Student: Which surface of the bacterial ribonuclease VapC does this nanobody cover?

Target: MNVVDTSGWLAYFAGEPNAKHFAPALQTPQELVVPTVTLYEVFKVVLRESSESAALQAVAAMQKGTVVDLSPKLALAASKLSLQHALPMADAIILATAQAFEATLWTQDAHFKGLDGVKYVVKK

Starting nanobody: QVQLQESGGGLVQAGGSLRLSCAASGSSLSDHWMGWYRQAPGKQRELLASIASIDLTFYADSVKDRFTISRDNAKNTVYLQINSLKPEDTAVYYCNSIRFLPGGGALDYWGQGTQVTVSS

In silico complex, binder last:
């Protein structure tokens, strides 16, 4: 099982140098878990920087994975992770979701560097 | 700088099929994300199907068993096969091209649309 955070999705869409690092997880949608907060972040970033059509196509691709909503249990787990690791709210929700599914979290966001269950690559 | 031209629409009986085409000029579509949208009178435009630059496809639930998106990069053309048509599929169908840019943003292009009318 895999989770890719917002940074990894955006790198993949744009064909950035790290796209090939994220591609195996994103091309195996039957093993891909997508926290709803990641849909929110990708849609918002693409809508702000481009257009609604681009944002719709981006989130359409993401929905090939299993979308997971923020449950009360995940929210409480995310709060603990946020305090424990000094993570912003969205990052903590993504990490909590990955841990609940025993998924590998793929990212180029330095907030996650060194955390258990995370495969971090430096943004090129 | 990309120009998109849709074709293949028309009048068809319920249960029939059409193949919509979207031909591009000005630039290659090989690194573009392509989408088909439709808009019925008085309704918002909806995304029906998309195909990423690496050929990953998406379909809206309302059409996923009836519509098929494909691309032919050699012809710089994207297709939408629309089968088992129903009167509620009557709409203008639009082709859209997106190229996401490193560092943020995207280039976004639209065709002028092709009318599909499904009679009962």
């Amino acid at each position: 099982m895999n989770v890719v955070d917002t940074s990894g999705w955006l790198a993949y869409f744009a064909g950035e140098p790290n796209a090939k690092h994220f591609a195996p997880a994103l091309q195996t949608p039957q093993e891909l878990v997508v926290p709803t907060v990641t849909l929110y972040e990708v849609f918002k970033v693409v809508l702000r920087e481009s257009s609604e059509s681009a944002a719709l196509q981006a989130v359409a691709a993401m929905q090939k994975g299993t979308v997971v909503d923020l449950s009360p249990k995940l929210a409480l787990a995310a709060s603990k992770l946020s305090l424990q690791h000094a993570l912003p709210m969205a990052d903590a929700i993504i990490l909590a979701t990955a841990q609940a599914f025993e998924a590998t979290l793929w990212t180029q966001d330095a907030h996650f560097k060194g955390l258990d269950g995370v495969k971090y690559v430096v943004k090129k | 700088q990309v120009q998109l031209q849709e074709s293949g629409g028309g009048l068809v009986q319920a249960g029939g099929s059409l193949r919509l085409s979207c031909a591009a000029s000005g630039s290659s579509l090989s690194d573009h994300w392509m989408g088909w949208y439709r808009q019925a009178p008085g309704k918002q435009r909806e995304l029906l199907a998309s195909i990423a630059s690496i050929d990953l496809t998406f379909y809206a639930d309302s059409v996923k068993d009836r519509f098929t998106i494909s691309r032919d990069n050699a012809k710089n053309t994207v297709y939408l096969q629309i089968n088992s048509l129903k009167p509620e599929d009557t709409a203008v169908y639009y082709c859209n091209s997106i190229r996401f840019l490193p560092g943020g943003g995207a280039l976004d292009y639209w065709g002028q649309g092709t009318q599909v009318t499904v009679s009962s």

Tutor: A mostly helical face, running from the target's Tyr12 and Phe13 across Ala54, Gln57 and Ala61 to Lys64, with polar loops at its edges. Numbering is sequential along each chain, with no antibody scheme. Every structure and effect on binding here is computed by a model rather than measured.

Student: With the starting nanobody as the baseline, what does p.Gly35Leu/p.Ile54Arg do?

Tutor: The modelled interface deteriorates. Gly35 in CDR1 grazes the target's Gln57, and Ile54 in CDR2 rests against its Tyr12. The variant has no reliable pose, so crowding by leucine or a poorly placed positive charge are only guesses.

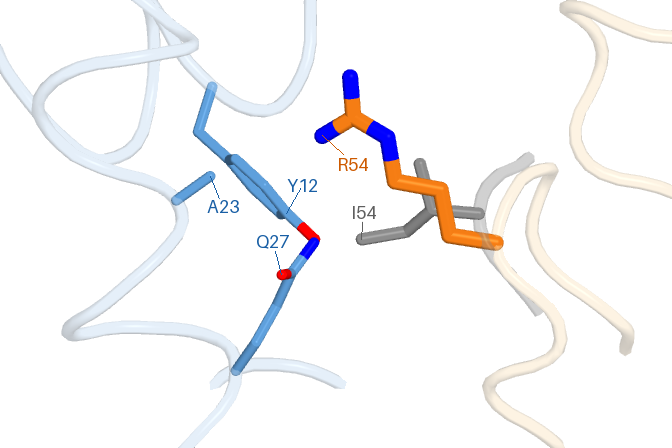
The p.Ile54Arg change near Tyr12 and Gln27, with the old side chain gray, the new one orange and target residues blue. Here and below, any dashes link polar atoms that lie close in one sampled model; only those that persist from model to model count as bonds in the text.

Student: And p.Gly35Leu/p.Asp108Gly?

Tutor: It is predicted to bind far worse. Asp108 in CDR3 hydrogen-bonds to the target's Ser51 and Ser53, which glycine has no side chain to reach. The pose is uncertain, and Leu35 may share the blame.

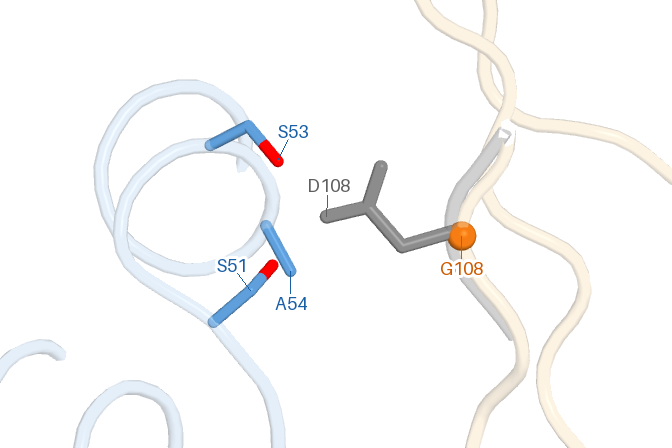
The p.Asp108Gly change, overlaid on the baseline pose, beside target Ser51 and Ser53.

Student: What about p.Pro102Ala/p.Gly104Arg, both in CDR3?

Tutor: Predicted affinity is lower, with no dependable pose. Pro102 only brushes the target's Ala14 and Glu16, and Gly104 its Glu49. Proline and glycine shape loops, so the cost may be conformational.

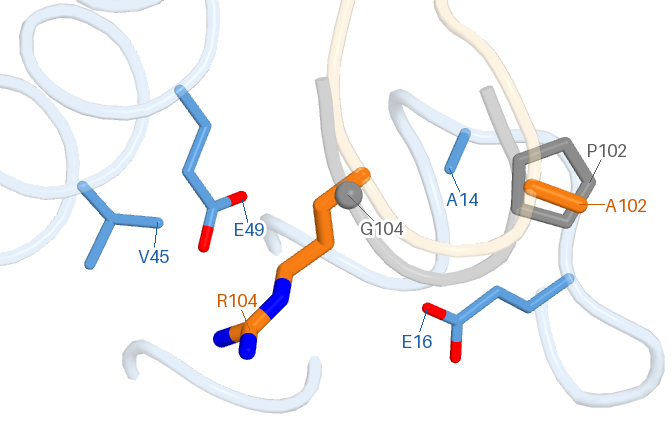
The p.Pro102Ala/p.Gly104Arg changes near target Ala14, Glu16 and Glu49.

Student: How does p.Ile54Pro/p.Ile98Val fare?

Tutor: Predicted affinity is about the same, so the baseline stays. Pro54 keeps only a faint touch on the target's Tyr12, while the shorter Val98 in CDR3 holds its Ala54 but releases Ser53. The binder's Phe100 gains target Ala58, perhaps offsetting weakened contact with Gln57.

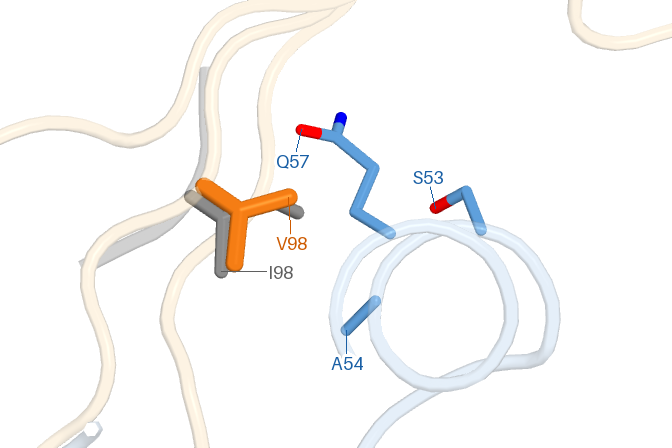
The p.Ile98Val change beside target Ser53, Ala54 and Gln57.

Student: What happens with p.Phe100Ile/p.Ala106Val?

Tutor: The modelled interface deteriorates sharply, leaving no trustworthy pose. In CDR3, Phe100 lies against the target's Phe13, Ala14 and Ala54, and the Ala106 backbone hydrogen-bonds to its Ser50. Isoleucine may cover that nonpolar patch poorly, or branched valine may distort the loop.

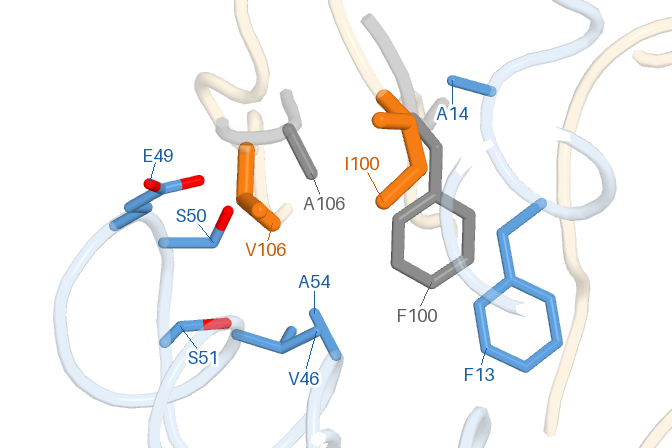
The p.Phe100Ile/p.Ala106Val changes, overlaid on the baseline pose, near target Phe13, Ser50 and Ala54.

Student: And p.Gly104Ile/p.Asp108Ser?

Tutor: That is expected to hurt badly. Serine is shorter than aspartate and uncharged, so it may miss the target's Ser51 and Ser53, while isoleucine restricts a flexible position near its Glu49. Without a settled pose, both explanations are tentative.

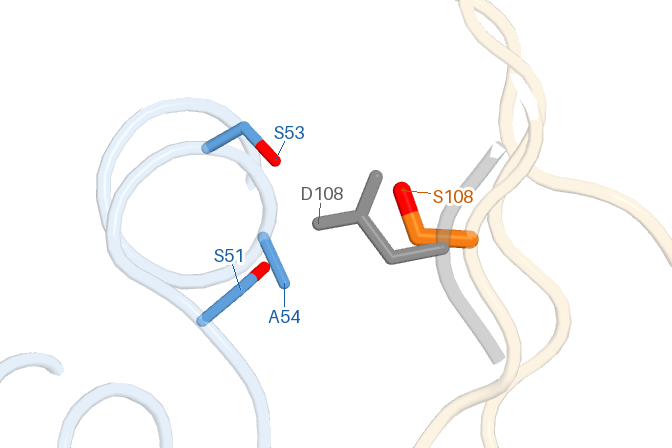
The p.Asp108Ser change beside target Ser51 and Ser53.

Student: What does p.Thr57Ser/p.Phe100Lys give?

Tutor: Much lower predicted affinity and no reliable placement. Thr57 in CDR2 hardly meets the target's Lys64, so I suspect Lys100, which brings charge to the nonpolar patch around target Phe13.

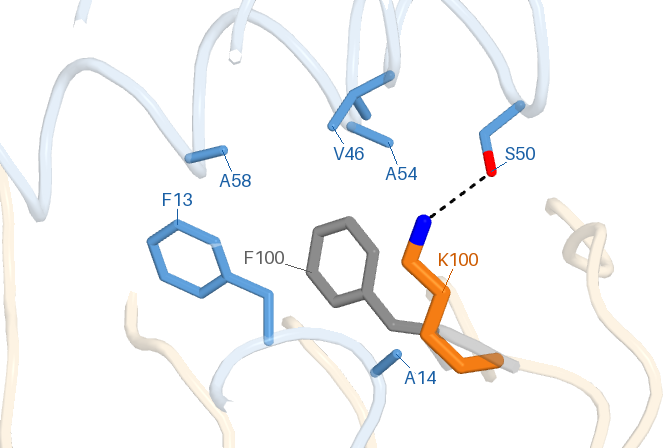
The p.Phe100Lys change near target Phe13, Ala14 and Ala54.

Student: How about p.Phe58Leu/p.Gly104Thr?

Tutor: It is predicted to bind much worse, and its pose is unresolved. Phe58 in CDR2 covers the target's Ala60, and leucine offers no such flat face. Every variant replacing Gly104 so far scores poorly too, though always with another change.

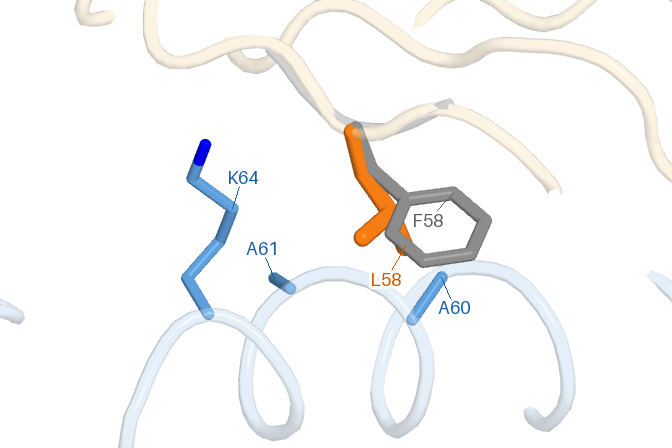
The p.Phe58Leu change, overlaid on the baseline pose, near target Ala60 and Ala61.

Student: What comes of p.Leu56Tyr/p.Pro102Leu?

Tutor: The modelled interface is about as good as before, and neither change is kept. Leu56 in CDR2 has no steady partner, whereas tyrosine hydrogen-bonds to the backbone of target Leu26 and Gln27 and meets Pro29 and Lys64. Leu102 leans on target Glu16. Lost packing by the binder's Trp33, Ile98 and Phe100 may cancel these gains.

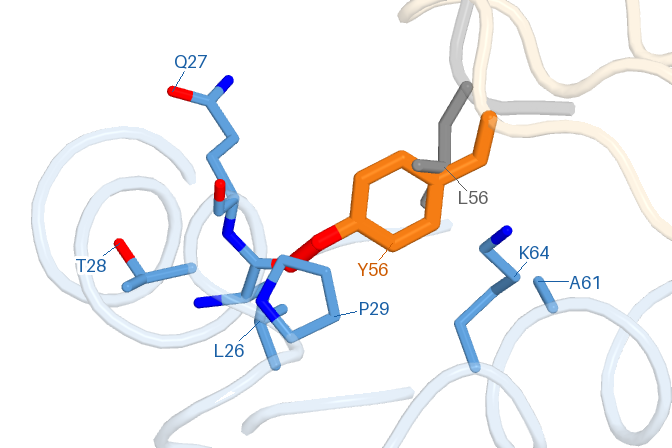
The p.Leu56Tyr change among target Leu26, Gln27, Pro29 and Lys64.

Student: And p.Ser50Ala/p.Ile98Ala?

Tutor: This pair is expected to hurt. The binder's Ser50, in CDR2, sits against target Gln57, and Ile98 against target Ser53 and Ala54. Trimming both may leave gaps, though the pose is too uncertain to tell.

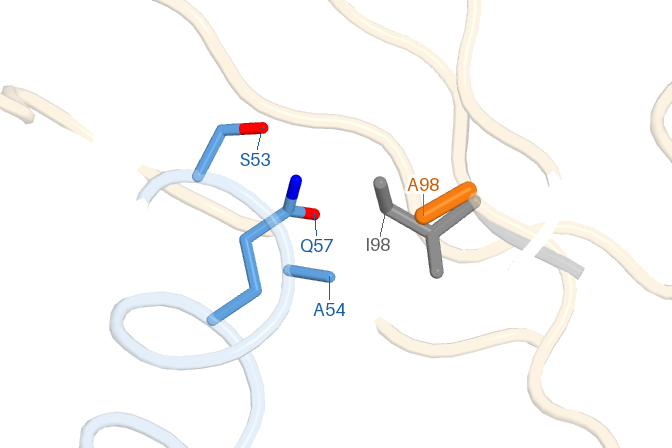
The p.Ile98Ala change near target Ser53, Ala54 and Gln57.

Student: What does p.Leu56Tyr/p.Pro102Arg do?

Tutor: The modelled interface improves greatly, and this becomes the baseline. Tyr56 hydrogen-bonds to the target's Leu26 backbone and nestles against its Pro29, Ala61 and Lys64. Arg102 hydrogen-bonds to the backbone of target Gly15 and lies along Glu16. A few CDR3 contacts elsewhere drop away. With Tyr56 present, arginine clearly outdoes leucine at 102, plausibly because a positive hydrogen-bond donor suits this acidic edge.

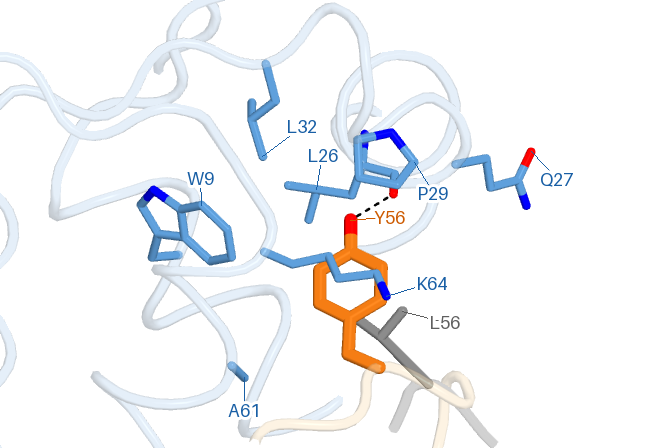
The p.Leu56Tyr change among target Leu26, Pro29, Ala61 and Lys64.

Student: On that baseline, what about p.Phe58Tyr/p.Ile98Val?

Tutor: Predicted affinity falls. Tyr58 still covers target Ala60, and Val98 keeps target Ala54 but loses Ser53. The target's Gln57 gains a hydrogen bond from the binder's Asn96 while parting from framework Tyr37 and Leu47. These contacts do not clearly explain the decline.

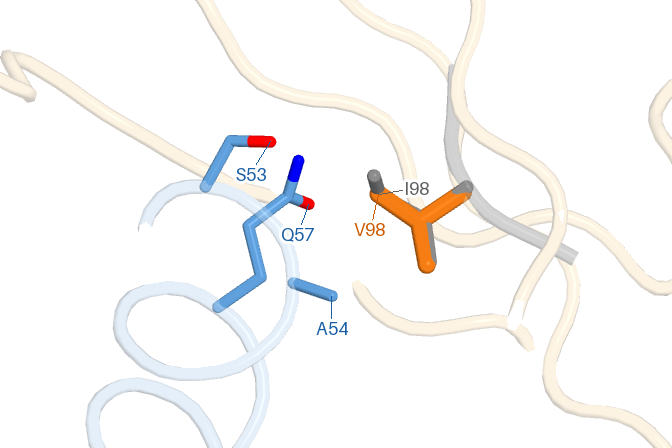
The p.Ile98Val change next to target Ser53, Ala54 and Gln57.

Student: And p.Gly35Thr/p.Asp108Gly?

Tutor: The variant is predicted to bind far worse, with no credible pose. Glycine again removes the carboxylate that pairs with the target's Ser51 and Ser53, and threonine adds bulk near its Gln57. Either could be responsible.

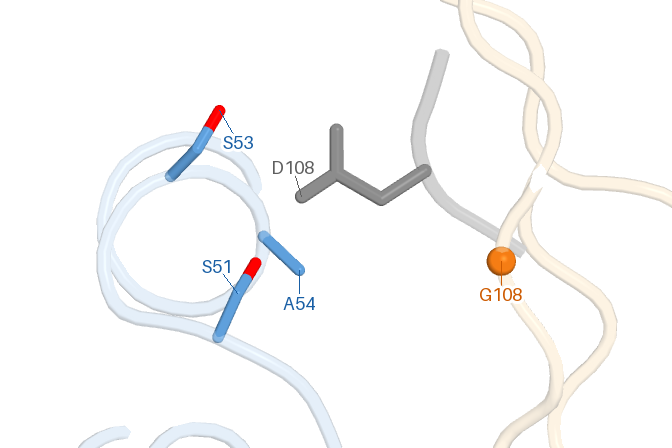
The p.Asp108Gly change beside target Ser51 and Ser53.

Student: How does p.Trp33Phe/p.Ile98Val compare?

Tutor: It is expected to help, and both changes join the baseline. In CDR1, the smaller Phe33 keeps the target's Phe13 and Gln57 while giving up Ala58 and Ala61. Val98 again holds target Ala54, and Gln57 trades partners as before. The binder's Tyr56 gains target Trp9, and Phe100 regains Ala14. Since Val98 also appears in neutral and poorer variants, the smaller ring may be what lets the surfaces settle, but it is never tested alone.

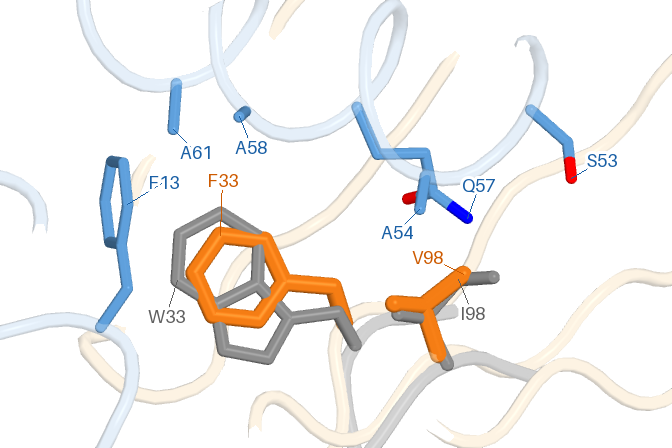
The p.Trp33Phe/p.Ile98Val changes against target Phe13, Ala54 and Gln57.

Student: What about p.Ile54Asp/p.Gly105Arg?

Tutor: Predicted affinity is higher, making this the baseline. Where isoleucine simply leans on the target's Tyr12, Asp54 hydrogen-bonds to it and forms a salt bridge with Lys64. That nearby lysine might also explain the poor showing of the Arg54 variant. Arg105 in CDR3 only skims target Glu49 and Ser50, losing the backbone bond that Gly105 makes to Glu49 in the preceding baseline.

Meanwhile, Arg102 gains a salt bridge with target Glu16 and a hydrogen bond to the Lys124 backbone, and Tyr56 leaves target Trp9, Leu26 and Pro29. Asp54 looks the likelier contributor, but the changes come together.

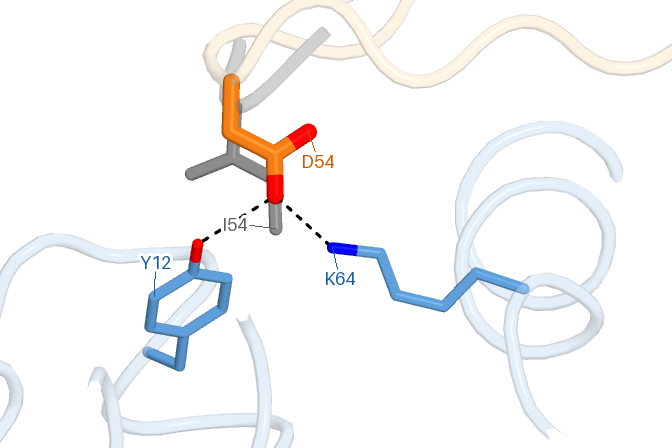
The p.Ile54Asp change beside target Tyr12 and Lys64.

Student: And p.Ser50Pro/p.Tyr56Leu?

Tutor: The modelled interface deteriorates greatly. Pro50 presses on target Ala60, which serine only grazes, and may strain the binder's strand. Tyr56 spans target Ala61, Gln63 and Lys64, whereas leucine reaches just Lys64. The binder's Phe33 also loses target Gln57, and Arg102 its salt bridge with Glu16.

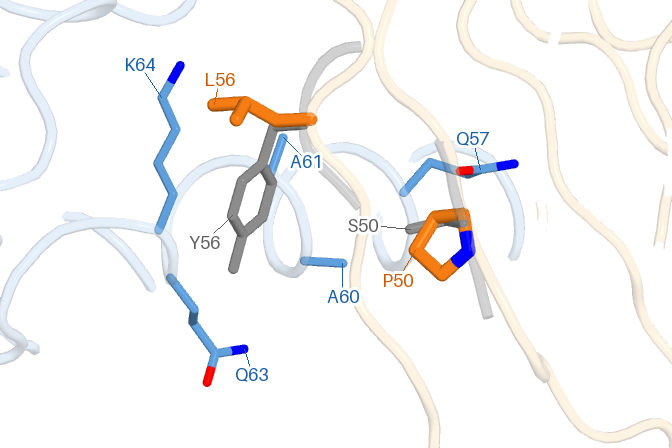
The p.Ser50Pro/p.Tyr56Leu changes near target Ala60, Ala61, Gln63 and Lys64.

Student: Which design comes out best overall?

Tutor: The one carrying p.Trp33Phe/p.Ile54Asp/p.Leu56Tyr/p.Ile98Val/p.Pro102Arg/p.Gly105Arg. It is predicted to bind far better than the start, with a confidently modelled interface.

Final nanobody: QVQLQESGGGLVQAGGSLRLSCAASGSSLSDHFMGWYRQAPGKQRELLASIASDDYTFYADSVKDRFTISRDNAKNTVYLQINSLKPEDTAVYYCNSVRFLRGGRALDYWGQGTQVTVSS

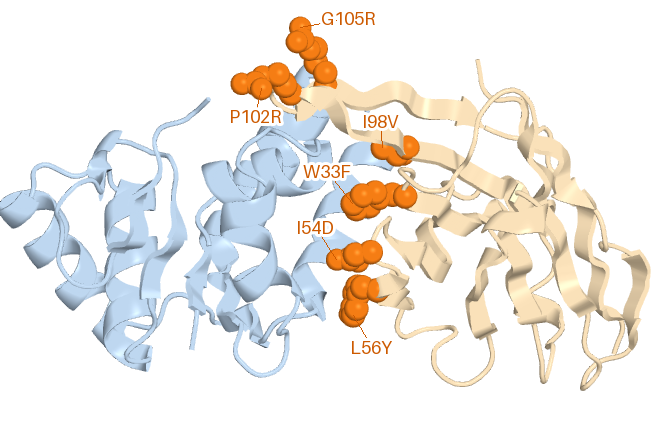
The final complex, with the target pale blue, the binder pale orange and side chains differing from the start as orange spheres.

Student: So what does this target want from a binder?

Tutor: The predictions favor a nonpolar center with matched polar edges. In the center, the binder's Phe33 and Phe100 meet target Phe13, Val98 meets Ala54, Phe58 covers Ala60, and Tyr56 spans Ala61 to Lys64. Asn96 hydrogen-bonds to target Gln57, while framework Tyr37, Leu47 and Trp110 support that same helix.

At the edges, they favor an acid at binder position 54 for target Tyr12 and Lys64, arginine at 102 for Glu16, and aspartate at 108 for Ser51 and Ser53. They argue against replacing Phe100 or Asp108, enlarging Gly35 or Gly104, putting a positive charge at 54, or shrinking the ring at 56 or 58 to leucine. Each warning rests on paired changes, so it is a lead to test.